The target was bacterial peptide deformylase: MAILPIRIWGDPVLTRRATAVDRITAEERKLISDMMDTMKAADGAGLAAPQVGVSKRIFVFRRGEELLALINPKITKREGGRKVGNEGCLSIPGVQGKVARHVRVVITGRNEKGKVVEYECEDGDEQGRAATCVQHELDHLDGVLYLDKLVPDTLVWVIEALDEDGEETVVLEETTAEEVKEAYKQRRLPPNVHIPDTLRERIERPESQAARKPIKPKAVKVKA

The starting binder was a nanobody, numbered sequentially along its chain: QVQLQESGGGLVQPGGSLRLSCSASGSDFSLYTMGWYRQALGKQRELVANISSDGSTKYIDSVKGRFTISRDNAKNMVYLQMNSLKPEDTAVYFCNARRISTKFYVRILNYWGQGTQVTVSS

Predicted complex (target, then binder):
Amino acid sequence: MAILPIRIWGDPVLTRRATAVDRITAEERKLISDMMDTMKAADGAGLAAPQVGVSKRIFVFRRGEELLALINPKITKREGGRKVGNEGCLSIPGVQGKVARHVRVVITGRNEKGKVVEYECEDGDEQGRAATCVQHELDHLDGVLYLDKLVPDTLVWVIEALDEDGEETVVLEETTAEEVKEAYKQRRLPPNVHIPDTLRERIERPESQAARKPIKPKAVKVKA
Amino acid sequence: QVQLQESGGGLVQPGGSLRLSCSASGSDFSLYTMGWYRQALGKQRELVANISSDGSTKYIDSVKGRFTISRDNAKNMVYLQMNSLKPEDTAVYFCNARRISTKFYVRILNYWGQGTQVTVSS
């Protein structure tokens, strides 16, 4: 089992349309196994093959406690209306923003064994953000990032801080997709941007190094 | 979900010692910052000590040199050794598990135990 490098914004593979899988072979089964291990190690909710440099229509995701894979996925039903929620991406560490997604979807495809499968995914207590996740991961296969679907004025940097008791926390600083893209092109993220330890050693390109320091209070929205 | 269960509280004379234990359920224990908080009657809950995922520790000034926090990731346990206890250490002591999660978006996960009473009285 291999932990695969995660590609970050700026890599052309992330904005390319991924190619449908014609035949499912041992190569695809190994890729899916490695992607599941990579997603778990990075503490992710989902991972698309382009994020590990493979331009194939494959993603893995969590639905509650289940770890599932889909090859050539297609959403066949969208239900329950759309709800605005926070999203982030393993390929764009240090930021999050709000996107409107359908709260229930039905998604089909083949699993790693080649069997046709159909998954009902619903955001909620039982499954977590499964519906949002599969929509997010399917977008990756079309070269679409959540940055392309933001609710206006909702993108923030996640900045490491210490609270009054010296406990680790984060504060959120407003930004724009243009600013984030420019920071990634320059390979210089803002100081104290939060890159999780579970992800830091797994991304393909090193992030700017910054000393952690207490920050001045700003408006902070961190959801439990 | 993480469930936390404290043990080891009780009545002790000034100058005495107690060792608090906290067992945690669930995977990912090693990713959490584990902590002990205390709440004396009529006061707000305050941090006593914590130990981060990398083993770094912090203590409030009033317990430095007297209290030691430690963790055993293999057993999902965190401990607070309390020496040279003083009447002002009397409180309910709570185990806490805290983590910045970025699974999809940032959240602060924050779980508490039920608490264990420590009474320091002559």

All structures and outcomes here were computed, and none was confirmed by experiment.

## Mutant 1: I100F

In simulations of the complex, the I100F mutant bound less favorably than its parent, the starting nanobody. I100, in the binder's CDR3 loop, had rested against target residues E168, T169, V170 and H194. Phenylalanine may have been too bulky there, although the mutant could not be placed reliably enough to tell.

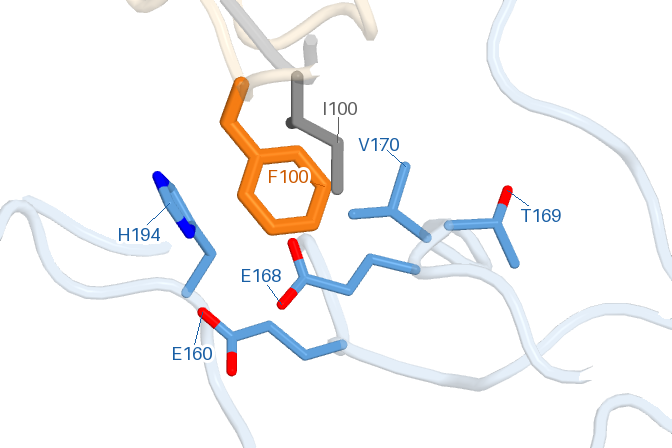
I100F near target E168, T169, V170 and H194, with the old side chain gray, the new one orange and target residues blue. Dashes in these pictures mark polar contacts in a single prediction; some don't hold up in repeat predictions, and the text doesn't count them.

## Mutant 2: V106W

The complex bearing V106W was predicted to be much looser than the parent's. V106, in CDR3, had touched target V158 and V170 and made a backbone hydrogen bond to target Q96. No dependable arrangement emerged with tryptophan, whose large indole ring plausibly overfilled a site suited to valine.

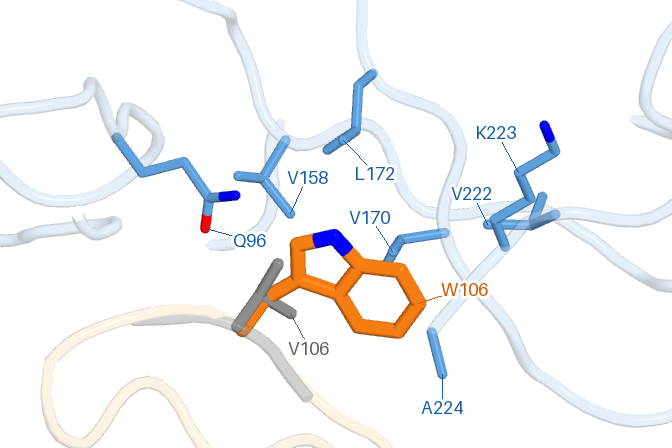
V106W near target Q96, V158 and V170.

## Mutant 3: F104M and V106N

Together, F104M and V106N produced far looser predicted binding. The parent's F104, also in CDR3, had nestled among target A45, E87, T132, C133 and H136, its backbone hydrogen-bonded to that of G88. The mutant's placement was uncertain. Losing the ring, putting a polar amide beside target V158 and V170, or both could have been responsible.

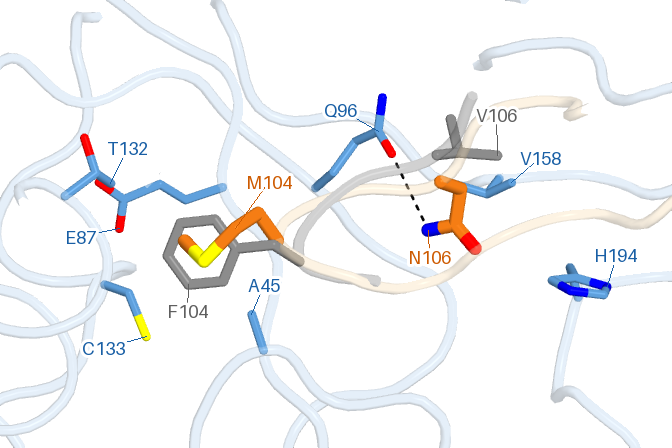
F104M and V106N near target A45, E87, Q96 and V158.

## Mutant 4: N50R

The predicted effect of N50R was weaker binding. This CDR2 edit turned a hydrogen bond with target E167 into a salt bridge, and binder R98 also paired with E167. However, binder T102 left target P196, and binder K103 lost its salt bridge to target D43. The shifts in CDR3 may have outweighed the local gain.

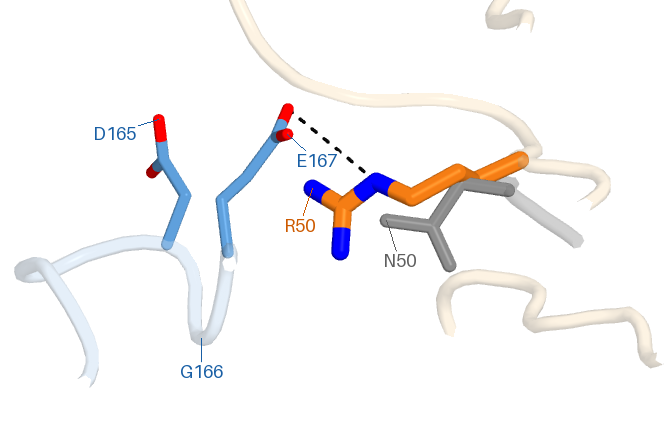
N50R near target D165, G166 and E167.

## Mutant 5: S101L

S101L was expected to leave the nanobody much less able to bind. S101, in CDR3, had only grazed target D43, and the mutant gave no trustworthy binding geometry. The contacts did not explain so large a loss, though the loop may have needed a small or polar residue here.

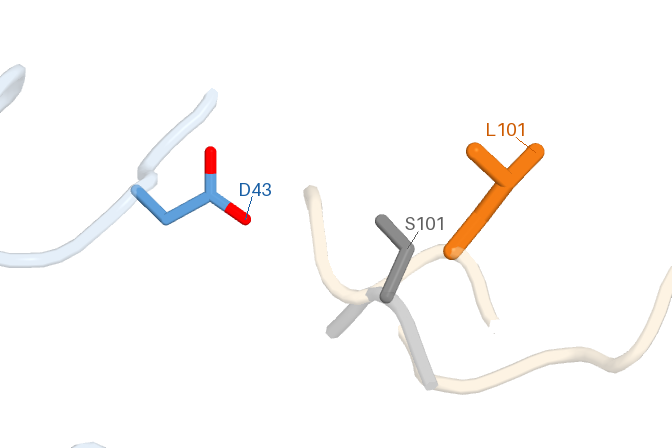
S101L beside target D43.

## Mutant 6: R107Y

As modelled, R107Y bound less favorably than the parent. R107, in CDR3, had made only glancing contact with target V222 and K223. With no reliable structure for the tyrosine mutant, the cause remained unclear.

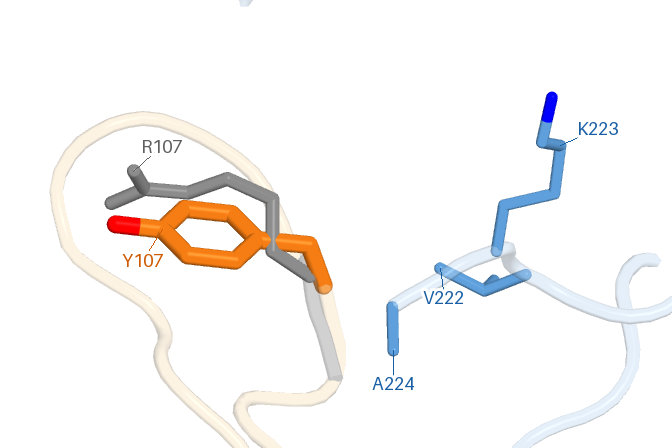
R107Y near target V222, K223 and A224.

## Mutant 7: R99K and I108V

With the CDR3 edits R99K and I108V, the computed complex was looser than the parent's. K99 preserved the salt bridge to target D43, while position 108 moved from target V222 to T169. Among other shifts, binder I100 lost target T169 and binder T102 lost target P196. Both edits were conservative, and neither could be blamed individually.

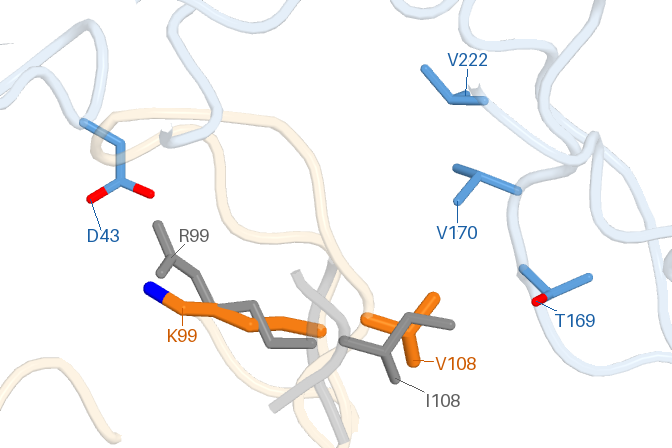
R99K and I108V near target D43, T169, V170 and V222.

## Mutant 8: T102Y

T102Y produced tighter predicted binding than the parent. Threonine at this CDR3 position had leaned on target P196, whereas tyrosine reached target V170 and H194, probably covering more surface with its ring. K58 in the binder's CDR2 also gained a salt bridge to target E167. This mutant became the parent.

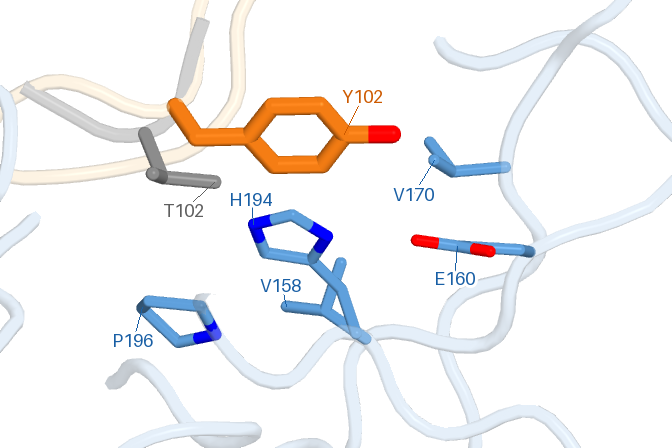
T102Y near target V170, H194 and P196.

## Mutant 9: Y105E

The expected effect of Y105E was to weaken binding. Y105, in CDR3, had lain against target N86 and R129, but glutamate only brushed N86 and Q96. Neighboring F104 also lost its contact with target E87 and its backbone bond to G88, suggesting that the Y105 ring helped seat the loop.

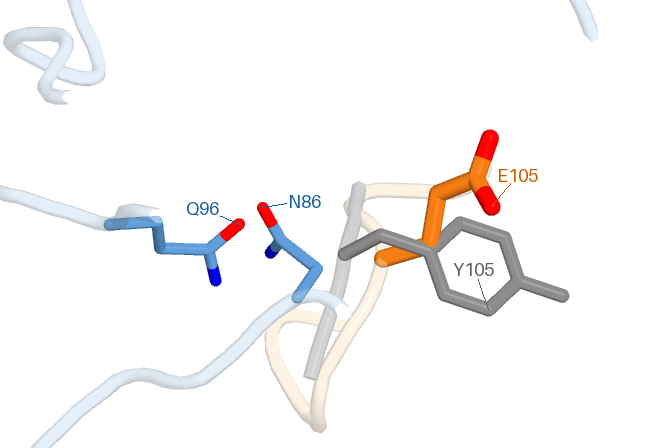
Y105E near target N86 and Q96, with the old binder laid onto the new pose.

## Mutant 10: I108L

I108L was predicted to leave the nanobody about as able to bind as the parent. Packing against target V222 gave way to a backbone hydrogen bond with target A224, and binder R98 gained a salt bridge to target D163. The changes apparently balanced, and the parent was retained.

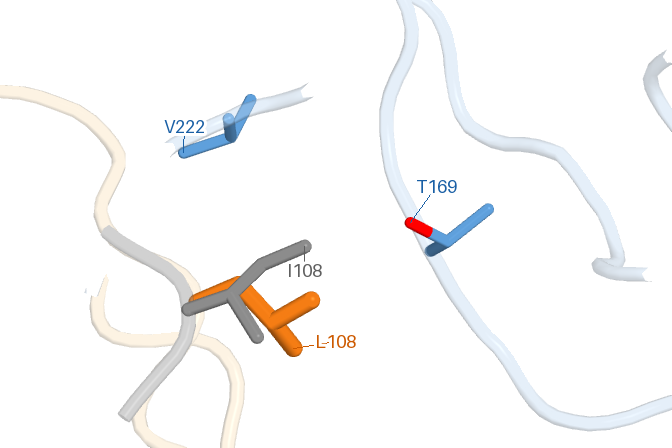
I108L near target T169 and V222.

## Mutant 11: Y102V and F104E

In simulations, the mutant with Y102V and F104E bound far less favorably than the parent. V102 gave up tyrosine's packing on target V170 and H194. E104 touched target R129 and hydrogen-bonded to its backbone, but lost the ring's contacts and the bond to target G88. Removing either ring, or introducing a charge at 104, might have been costly.

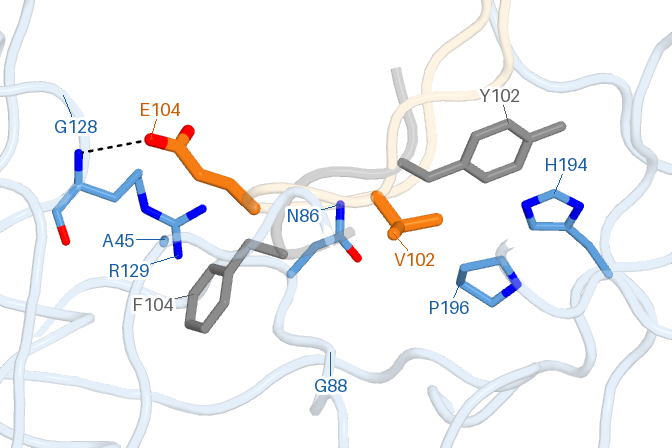
Y102V and F104E near target A45, G88, R129, H194 and P196.

## Mutant 12: Y102H and F104Y

The complex bearing Y102H and F104Y was predicted to be tighter than the parent's. H102 left target V170, hydrogen-bonded to target D43 and H194, and rested on P196. Y104 kept the contact with target A45 and the backbone bond to G88, and added a hydrogen bond to the backbone of target R129. Both positions thus combined a ring with polar bonding, although this comparison could not divide the credit. Both edits were carried forward.

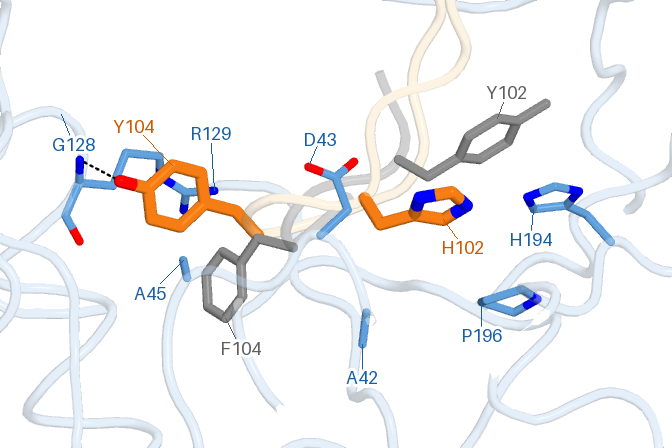
Y102H and F104Y near target D43, A45, R129, H194 and P196.

## Mutant 13: Y104F

The reversion Y104F produced looser computed binding than the parent. Phenylalanine touched more of the target, including E87, T132, C133 and H136, but lacked the hydrogen bond to the R129 backbone. Because this edit isolated the hydroxyl, it suggested that a well-placed polar bond was worth more here than broader packing.

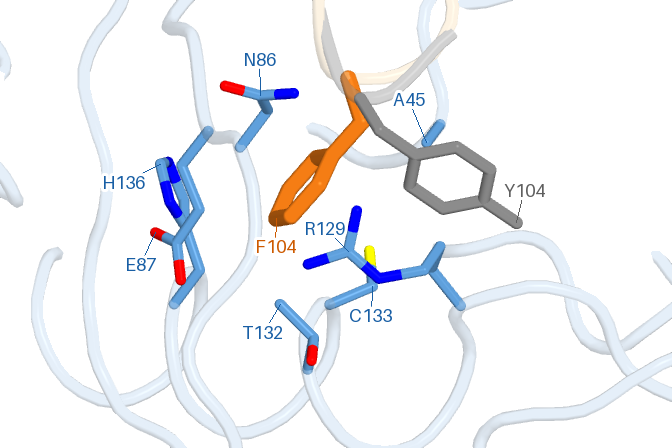
Y104F near target A45, E87, R129, T132, C133 and H136.

## Mutant 14: H102Y and I108L

The modelled effect of H102Y with I108L was weaker binding. Y102 retained most of histidine's contacts but lost the side-chain hydrogen bond to target D43. I108 had packed against target T169 and V170 in this parent, whereas L108 only skimmed E168 and T169. From this mutant alone, either loss could have been the cause.

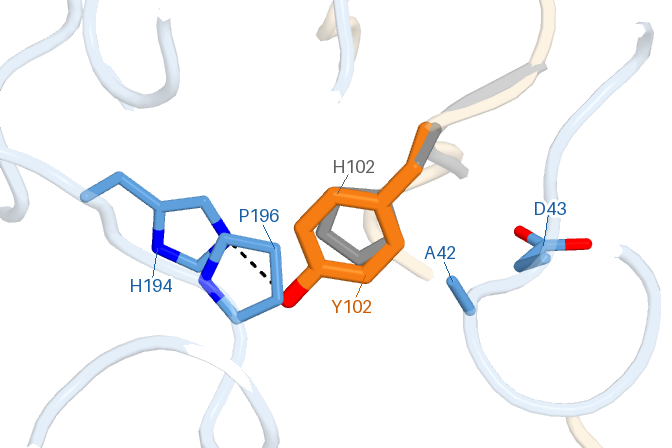
H102Y near target A42, D43, H194 and P196.

## Mutant 15: I108L

I108L alone was predicted to leave the nanobody better able to bind, and it was carried forward. Leucine only lightly touched target E168, T169 and V170, so its own contacts did not explain the gain, although binder K103 now settled against target D43.

The same edit had been neutral in mutant 10, so its value depended on the surrounding loop. The result also pointed to H102Y as the harmful edit in mutant 14, perhaps through the lost bond to D43.

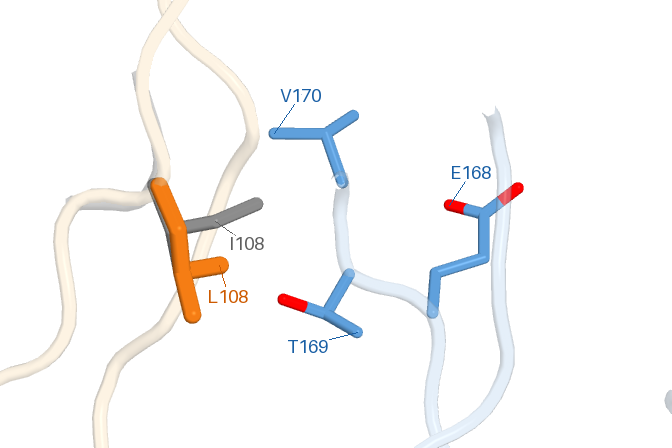
I108L near target E168, T169 and V170.

## Mutant 16: Y105M

In the simulated complex, Y105M bound far less favorably than the parent. Tyrosine had spanned target N86, E87 and Q96, while methionine kept only N86. As with glutamate earlier, a flexible chain seemed a poor substitute for a broad, flat ring.

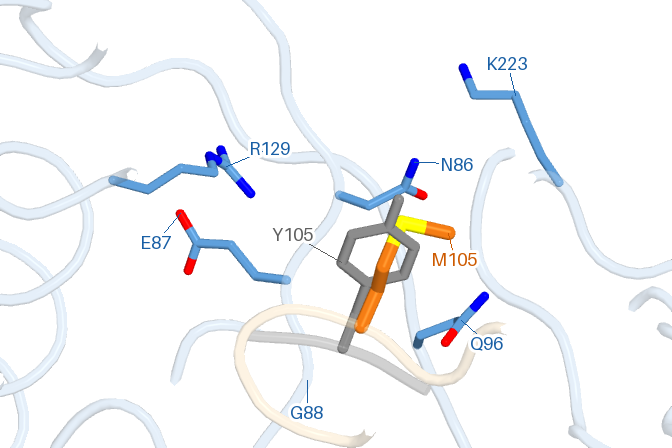
Y105M near target N86, E87 and Q96.

## Mutant 17: I100N and Y105T

The complex bearing I100N and Y105T was expected to be much looser than the parent's. I100 had contacted target V170 and H194, and Y105 had covered target N86, E87 and Q96. The mutant could not be positioned with confidence. Small polar side chains plausibly gave up packing at both sites, but their effects could not be separated.

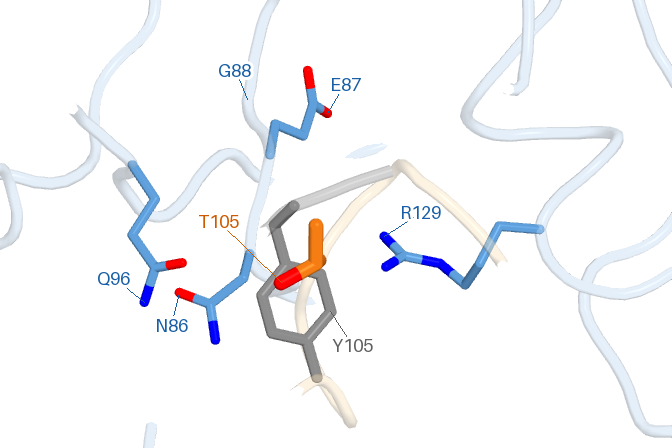
Y105T near target N86, E87 and Q96.

## What the target wanted

The best design overall was mutant 15: QVQLQESGGGLVQPGGSLRLSCSASGSDFSLYTMGWYRQALGKQRELVANISSDGSTKYIDSVKGRFTISRDNAKNMVYLQMNSLKPEDTAVYFCNARRISHKYYVRLLNYWGQGTQVTVSS

It differed from the start by T102H, F104Y and I108L. Its interface was modelled with confidence, and its predicted binding was far better than the starting nanobody's.

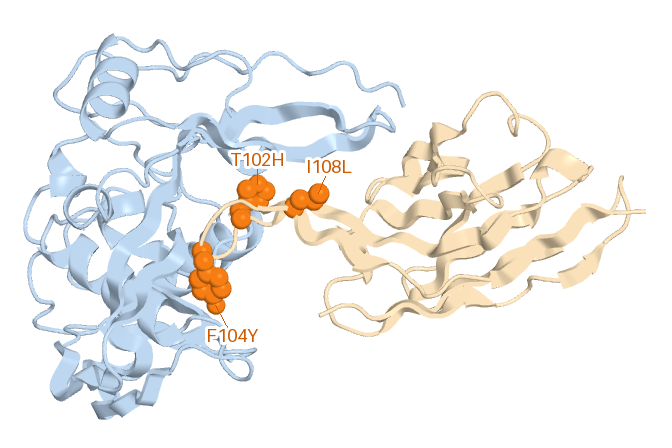
The whole final complex, with the target pale blue, the binder pale orange and the side chains changed by T102H, F104Y and I108L as orange spheres.

The predictions favored an interface carried mainly by CDR3, with rings at three positions. Histidine at 102 bridged target D43 and H194. Tyrosine at 104 rested on target A45 and bonded to the backbones of G88 and R129. Tyrosine at 105 lay across target N86, E87 and Q96. Around these, the predictions favored branched aliphatic side chains: I100 against target V170 and H194, V106 against target V158 and H194, and leucine at 108 once H102 and Y104 were present.

Basic and polar binder residues met the target's acidic groups. R99 paired with target D43, R98 with D163 and K58 with E167, while binder N50 hydrogen-bonded to E167. Extra positive charge was not automatically useful, as N50R showed.

The predictions disfavored bulkier residues at 100, 101 and 106, tyrosine at 107, removal of the hydroxyl at 104, and loss of the ring at 105. Positions that scarcely touched the target were not necessarily free to change, and more contacts did not guarantee tighter predicted binding.